Substitutions at the interface of an antibody Fv with a Methanoregula response regulator

A tryptophan on a helix near the C-terminus lay at the heart of the modelled site on the target, a response regulator receiver protein from Methanoregula. Aromatic residues, a leucine and several arginines surrounded it.

Target sequence, possibly a single domain of the protein: MIHLLYVDNNPDTCTIVAALCERIGSFTVKILNSGESALEWLQTSSADAIVSEYDMQGCMNGIMLLRELRSRGTSTPFILFTANDSRTVRKKAYRYGVFSVISKASLGKKPLHRLIRTIYWAVLYTGS

Starting Fv: VH: EVQLQESGPGLVKPSETLSLTCTVSGFSVSNYPVSWVRQPPGKGLEWLGVMYRYDVTAYNSVFKSRLTISKDNSKNQVSLKLSSVTAADTAVYYCARDDYGVYSMLYWGQGTLVTVSS VL: DIVLTQSPDSLAVSLGERATINCRASESLPLDESDFVHWFQQKPGQPPKLLIYRLSFRASGIPDRFSGSGSRTDFTLTISSLQAEDVAVYYCHQESIDSQTFGGGTKVEIK

The two are predicted to dock like this:
């Protein structure tokens, strides 16, 4: 059972990811809508992997969230799942130790399948 | 300090099974992937396989039918067995561990030469 | 299976000049797999040493003269000003969850 934290301010994407996790049955998923709420939740809870959108409303984007988690010594695999996957975003994310950046360019089955495969790989790679 | 050390017999007869052990310190084999990589004399690097967390393995398709990678968490060891060896299996054998910051093989053992000869 | 083809097989470069090594994948890599392209340096009698990870990031302690770039099928390692200690064999490497591949290697020598 993989305990996933999913951070995204888009309610449609959150609904799709939650439904996919329920259908697969090997995931539990916590949905949060901001980087700030993710940091707060992680003070008393843990996840096997974290997936975050880059562009979120508020003061904290997905890379700022990643940077903060790594500065706290957290090795939990972190994946960006975003429509904003420019070279600049990718370079920043890799500098701070992201596992992967996956494009949402279209929310068809292909990006979701890549996300799930990537989560499985990320969990095999490092301990929390 | 992260360290990996390969050990095993340096000479193996053709048709027999090559068996090697990677003993690690500074980390637990239960928490990090460990790969086996070999290099025939004067030739390039060949990835053989990886032992992931949770006893999940992946193997190079060329070697898959002859290759077994296993681990012993209590001894902090990852082992390699390659069956039905020939002279083509003569190589230096390395084990290597990934690092979470780079997601690549950052730490390598010194390697051990295995010669397949009658 | 992905095959990585390096070119040239060997390269002789004068001290202080640029060395360029190419690595080509047999088929186009998806972006998340092409992000797992690395470069290793190996000197005689030593294990390989991680040089560049994730296409373009230098491993700790690697000098600024080493840089990596590329995408999809074509990847490049550049040594901007070759030093005597850079004489080695260089390997590109690609990984996915169930498979990893090394290029055939490029030997760099002083001209």

All structures and binding outcomes were computer predictions, not measurements. Numbering runs sequentially along each chain. Binder residues are marked VH or VL, and unmarked residues, such as that tryptophan, W121, are the target's. Each step modified the parent, the best design up to that point, and substitutions were carried forward only where stated.

Step 1. VL F36R replaced a ring lying against F99 and W121, and VL E95Q replaced a glutamate that touched W121 and hydrogen-bonded to Y125. The variant ranked lower. VL R36 formed hydrogen bonds with S100 and the F99 backbone, but VL Q95 had no stable contact, and VH Y52 lost its bond to W121. A looser hold on W121 probably outweighed the gains elsewhere.

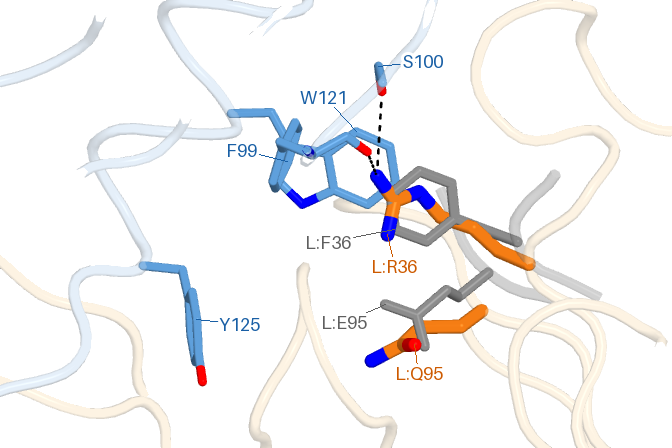
VL F36R and VL E95Q near F99, S100, W121 and Y125, with old side chains gray, new ones orange and target residues blue. Throughout, dashed lines are the polar contacts of just the one model drawn; the discussion ignores those that don't recur across predictions.

Step 2. VH D99E and VL E33L changed residues without lasting target contacts, while VL F36R again replaced the ring beside F99 and W121. Predicted affinity fell sharply. The Fv could not be placed reliably on the target, leaving no contacts to explain the loss.

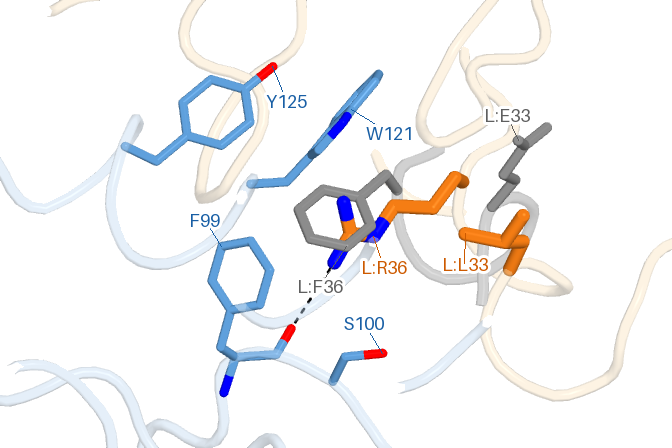
VL F36R and VL E33L, shown with F99, S100, W121 and Y125.

Step 3. VH P33D replaced a proline resting on Y125, and VL S96Y enlarged a serine that grazed W121. This was a much poorer predicted binder, with no dependable binding geometry. A charge against the Y125 ring or crowding near W121 may have been responsible.

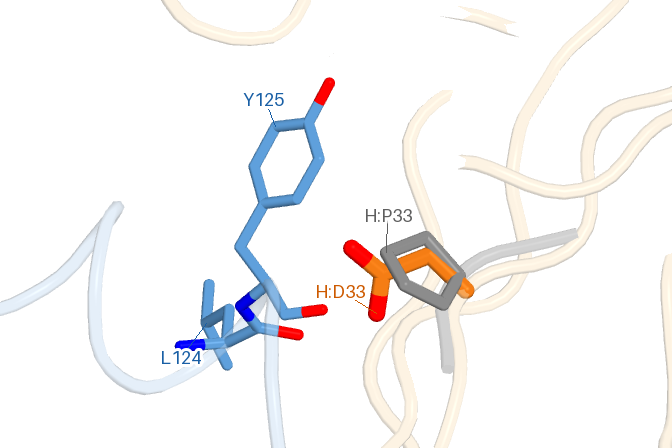
VH P33D beside L124 and Y125, overlaid on the parent's pose.

Step 4. VH R53H removed an arginine that hydrogen-bonded to the V123 and T126 backbones and touched L124 and T126. VH V56F enlarged another neighbour of L124. The pair ranked far lower, and its placement was uncertain. Histidine may have been too short to reach the same backbone atoms, or phenylalanine too bulky beside L124.

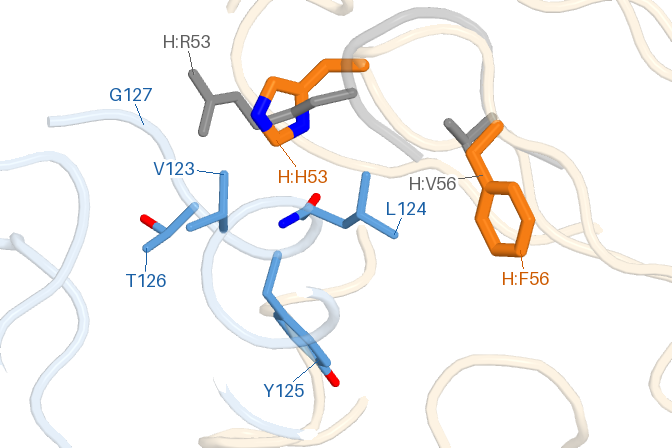
VH R53H and VH V56F on the parent's pose, with target residues V123 through G127.

Step 5. VH Y52W, VH R53A and VL I97Q altered three residues touching L124. The tyrosine and isoleucine also met W121, the former with a hydrogen bond, and the arginine bonded to the target backbone. Predicted affinity dropped steeply, and no credible complex emerged. The combination plausibly disrupted both hydrogen bonding and nonpolar packing at this end of the helix.

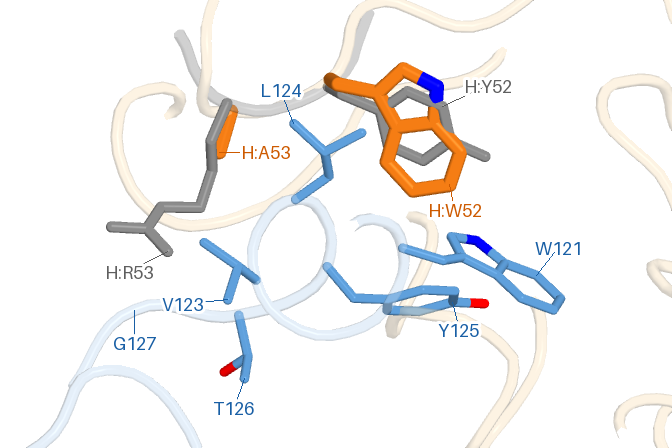
VH R53A and VH Y52W on the parent's pose, near W121, V123, L124 and T126.

Step 6. VH Y103I replaced a ring contacting F99 and Y125, and VH S104P replaced a serine with no persistent contact. The ranking was essentially unchanged, and the parent was kept. Both new residues only brushed Y125, while VL F36 gained contact with S100 and VL F57 lost contact with K91. The VH Y103 ring therefore seemed dispensable, at least in this pairing.

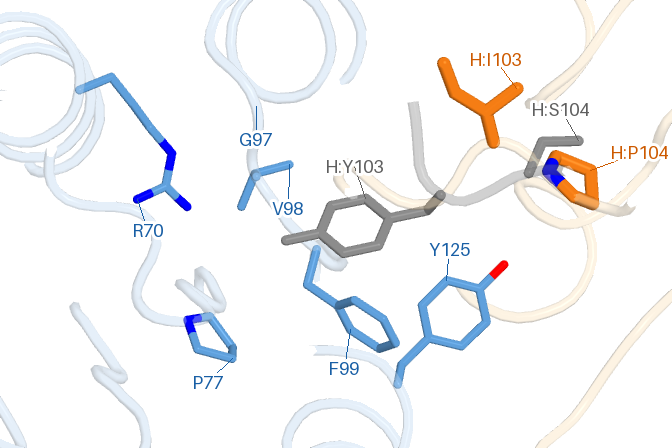
VH Y103I and VH S104P with G97, V98, F99 and Y125.

Step 7. VL D32L removed a salt bridge to R114, and VL E95F replaced the glutamate contacting W121 and Y125. The result ranked far below the parent and had no well-defined pose. Neither hydrophobic side chain could reproduce the salt bridge or the hydrogen bond to Y125, which probably contributed.

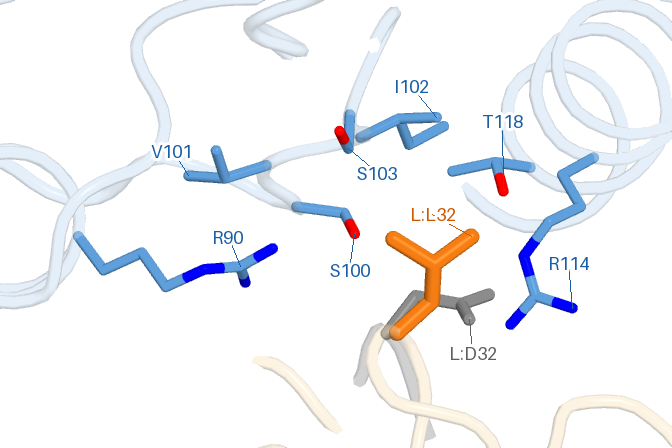
VL D32L on the parent's pose, among R90, I102 and R114.

Step 8. VL F36G removed the ring against F99 and W121, VL R54S shortened a residue contacting Y94 and the F99 backbone, and VL D98Y replaced a salt-bridge partner of R117. A large fall in predicted affinity followed. No trustworthy arrangement was found, perhaps because all three VL loops gave up interactions at once.

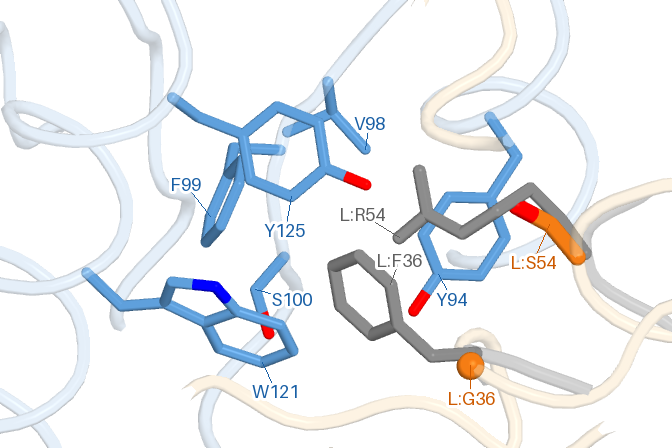
VL R54S and VL F36G on the parent's pose, near Y94, F99 and W121.

Step 9. VH Y103G and VL F36W changed two rings flanking F99, which also touched Y125 and W121, respectively. VH S104D added charge at a position with no regular contact. The variant was a far poorer predicted binder, and its orientation was unresolved. A cavity, crowding or a poorly solvated carboxylate could each have contributed.

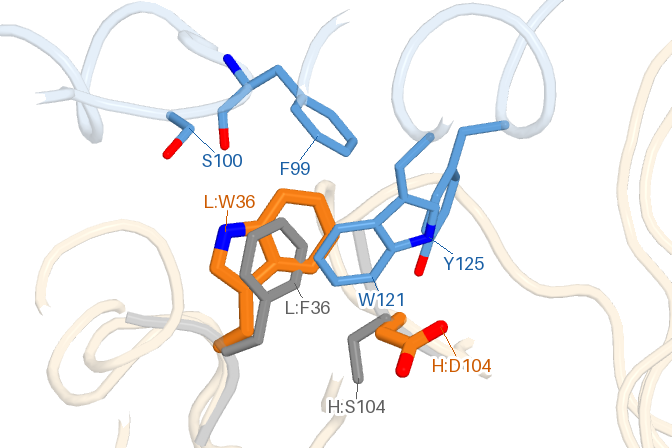
VL F36W and VH S104D on the parent's pose, with F99, S100, W121 and Y125.

Step 10. VH Y52H and VH D98G replaced hydrogen-bond partners of W121 and Y125, respectively. Predicted affinity fell. VH H52 kept the tyrosine's contact with L124 but no longer engaged W121, and VH G98 scarcely reached Y125. A new hydrogen bond from VH Y100 to R70 apparently did not make up for the losses at these two rings.

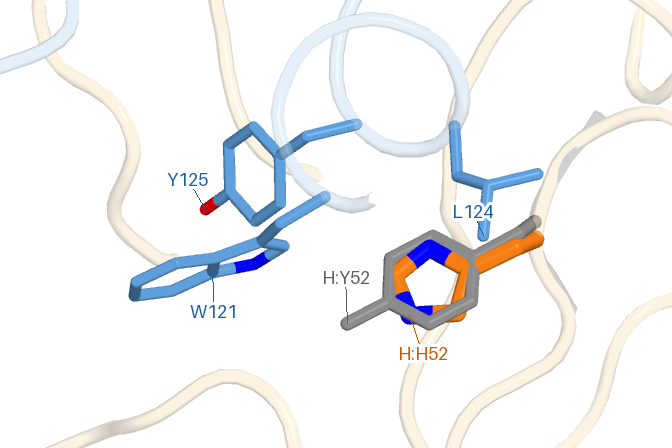
VH Y52H beside W121, L124 and Y125.

Step 11. VL F36R, VL S96D and VL I97L changed three neighbours of W121. The phenylalanine also touched F99 and the isoleucine L124, whereas the serine made only glancing contact. This variant ranked higher and became the parent, carrying all three substitutions forward. VL R36 lay against F99 and W121 and hydrogen-bonded to the F99 backbone, VL D96 formed a salt bridge with R117, and VL L97 contacted R117, Y120 and W121. The gain probably came from adding polar bonds while keeping W121 covered. Given steps 1 and 2, any benefit of VL R36 seemed to depend on the accompanying residues.

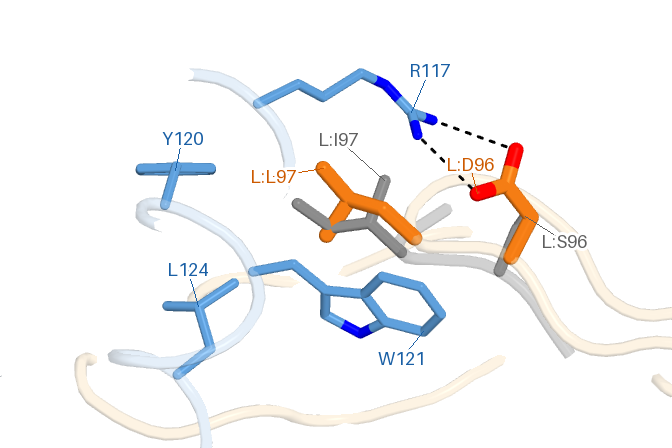
VL I97L and VL S96D with R117, Y120, W121 and L124.

Step 12. VL L31Y replaced a leucine touching R90, and VL R36K replaced the new arginine at F99 and W121. The design was a poorer predicted binder. VL Y31 only skimmed D85 and R90. VL K36 kept the backbone hydrogen bond and the W121 contact but lost its packing against F99, and VL L97 lost Y120. Reduced packing at either substituted site may explain the decline, since charge was conserved.

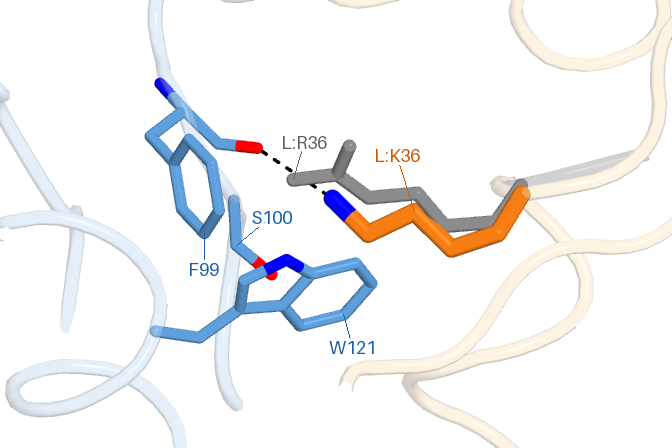
VL R36K near F99, S100 and W121.

Step 13. VH Y54R changed a residue marginally touching V123 and L124, and VL L31I changed a neighbour of R90. VL D35T removed an aspartate that formed a salt bridge with R90 and a hydrogen bond with Y94. The variant ranked much lower and could not be positioned with confidence. Losing an acid and adding an arginine probably suited this basic site poorly.

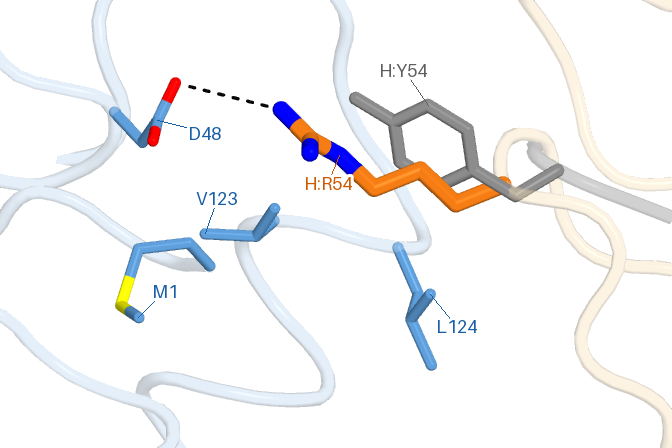
VH Y54R with M1, D48, V123 and L124.

Step 14. VH P33A and VH Y103E altered two neighbours of Y125, the latter also touching F99, and VL L97N replaced the leucine spanning R117, Y120 and W121. Predicted affinity fell substantially. In a shifted pose, VH A33 still met Y125, VH E103 had no stable contact and VL N97 retained only W121. The hydrogen bonds from VH Y52 to W121 and from VH D98 to Y125 disappeared, although VH Y52 and VH Y100 gained other contacts. Polar replacements were probably a poor match for this aromatic surface.

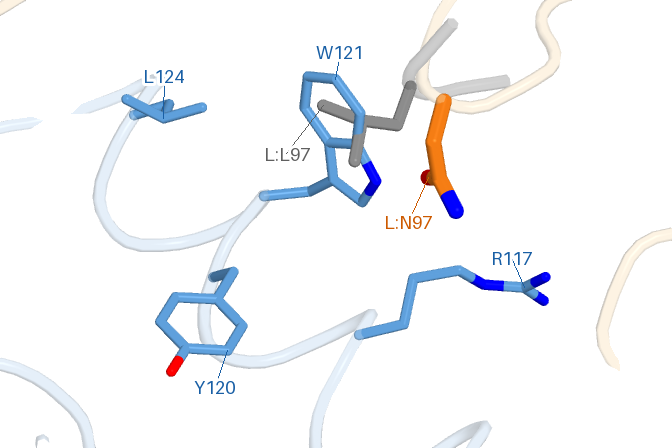
VL L97N beside R117, Y120, W121 and L124.

Step 15. VH G101A enlarged a glycine that grazed G97, and VL F57H replaced a ring lying on K91, Y94 and R95. VL L97I reverted the leucine at R117, Y120 and W121. The combination was a much poorer predicted binder, with no reliable pose. Isoleucine had been accommodated in the starting design, so weaker packing by histidine or strain in the VH loop seemed likelier causes, though neither was isolated.

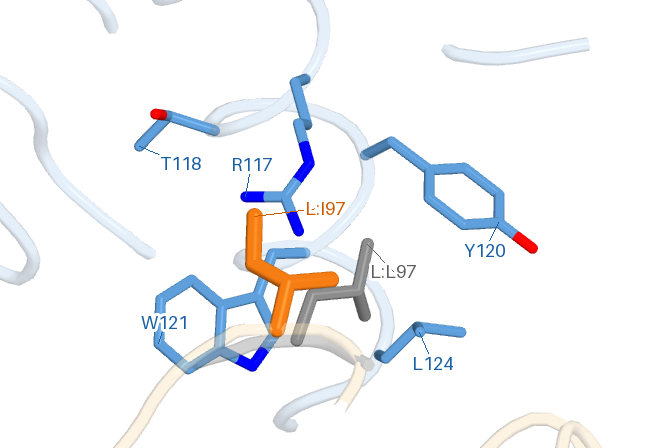
VL L97I on the parent's pose, near R117, Y120, W121 and L124.

Step 16. VL E33L replaced a glutamate that, in this parent, formed a salt bridge with R114, and VL E95Q neutralised the glutamate at W121 and Y125. Predicted affinity rose, and both substitutions were retained. VL L33 rested against R114, and VL Q95 kept both the W121 contact and the Y125 hydrogen bond, unlike in step 1. VL R36 gained a hydrogen bond to S100, and VL L31 reached D85. Leucine may have suited the aliphatic part of R114, and an amide may have been easier to bury than a carboxylate, but the two effects could not be separated.

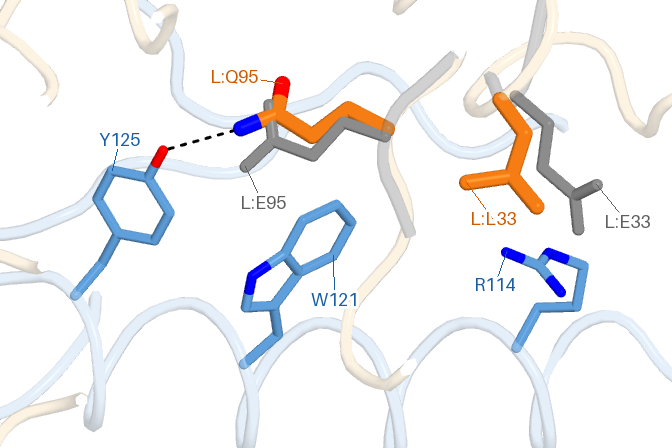
VL E95Q and VL E33L with R114, W121 and Y125.

The best design came from step 16 and carried VL E33L, VL F36R, VL E95Q, VL S96D and VL I97L, with VH unchanged. It ranked far higher than the starting Fv, and its interface was predicted with confidence.

Final Fv: VH: EVQLQESGPGLVKPSETLSLTCTVSGFSVSNYPVSWVRQPPGKGLEWLGVMYRYDVTAYNSVFKSRLTISKDNSKNQVSLKLSSVTAADTAVYYCARDDYGVYSMLYWGQGTLVTVSS VL: DIVLTQSPDSLAVSLGERATINCRASESLPLDLSDRVHWFQQKPGQPPKLLIYRLSFRASGIPDRFSGSGSRTDFTLTISSLQAEDVAVYYCHQQDLDSQTFGGGTKVEIK

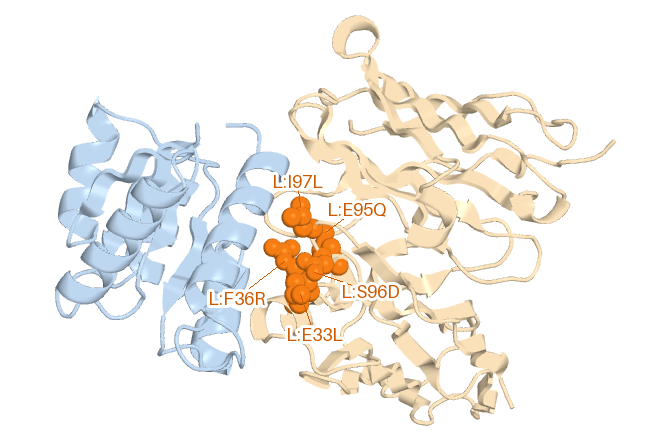
The final complex, with the target pale blue, the binder pale orange and side chains that differ from the start as orange spheres.

Overall, the predictions favored a binder that enclosed W121, L124 and Y125 with both packing and hydrogen bonds. VH Y52 bonded to W121, VH D98 and VL Q95 bonded to Y125, and the long VH R53 reached the backbone at the end of the helix. Nonpolar VH P33, VH V56 and VL L97 covered this region. Nearby, VL R36 and VL R54 engaged the F99 backbone, and aromatic VL F57 lay against Y94. Around the basic rim, the favored design placed aspartates opposite arginines: VL D35 at R90, VL D32 at R114, and VL D96 and VL D98 at R117. Acids were not needed everywhere, as VL L33 and VL Q95 showed.

The predictions disfavored combinations that removed these aspartates, gave up hydrogen bonds to W121 or Y125, shortened VH R53, put a polar residue at VL position 97 or introduced larger rings at close contacts. Because every step combined substitutions, these preferences remained inferences. They also depended on context: VL F36R with VL E95Q lowered predicted affinity in the starting design, yet both belonged to the best one.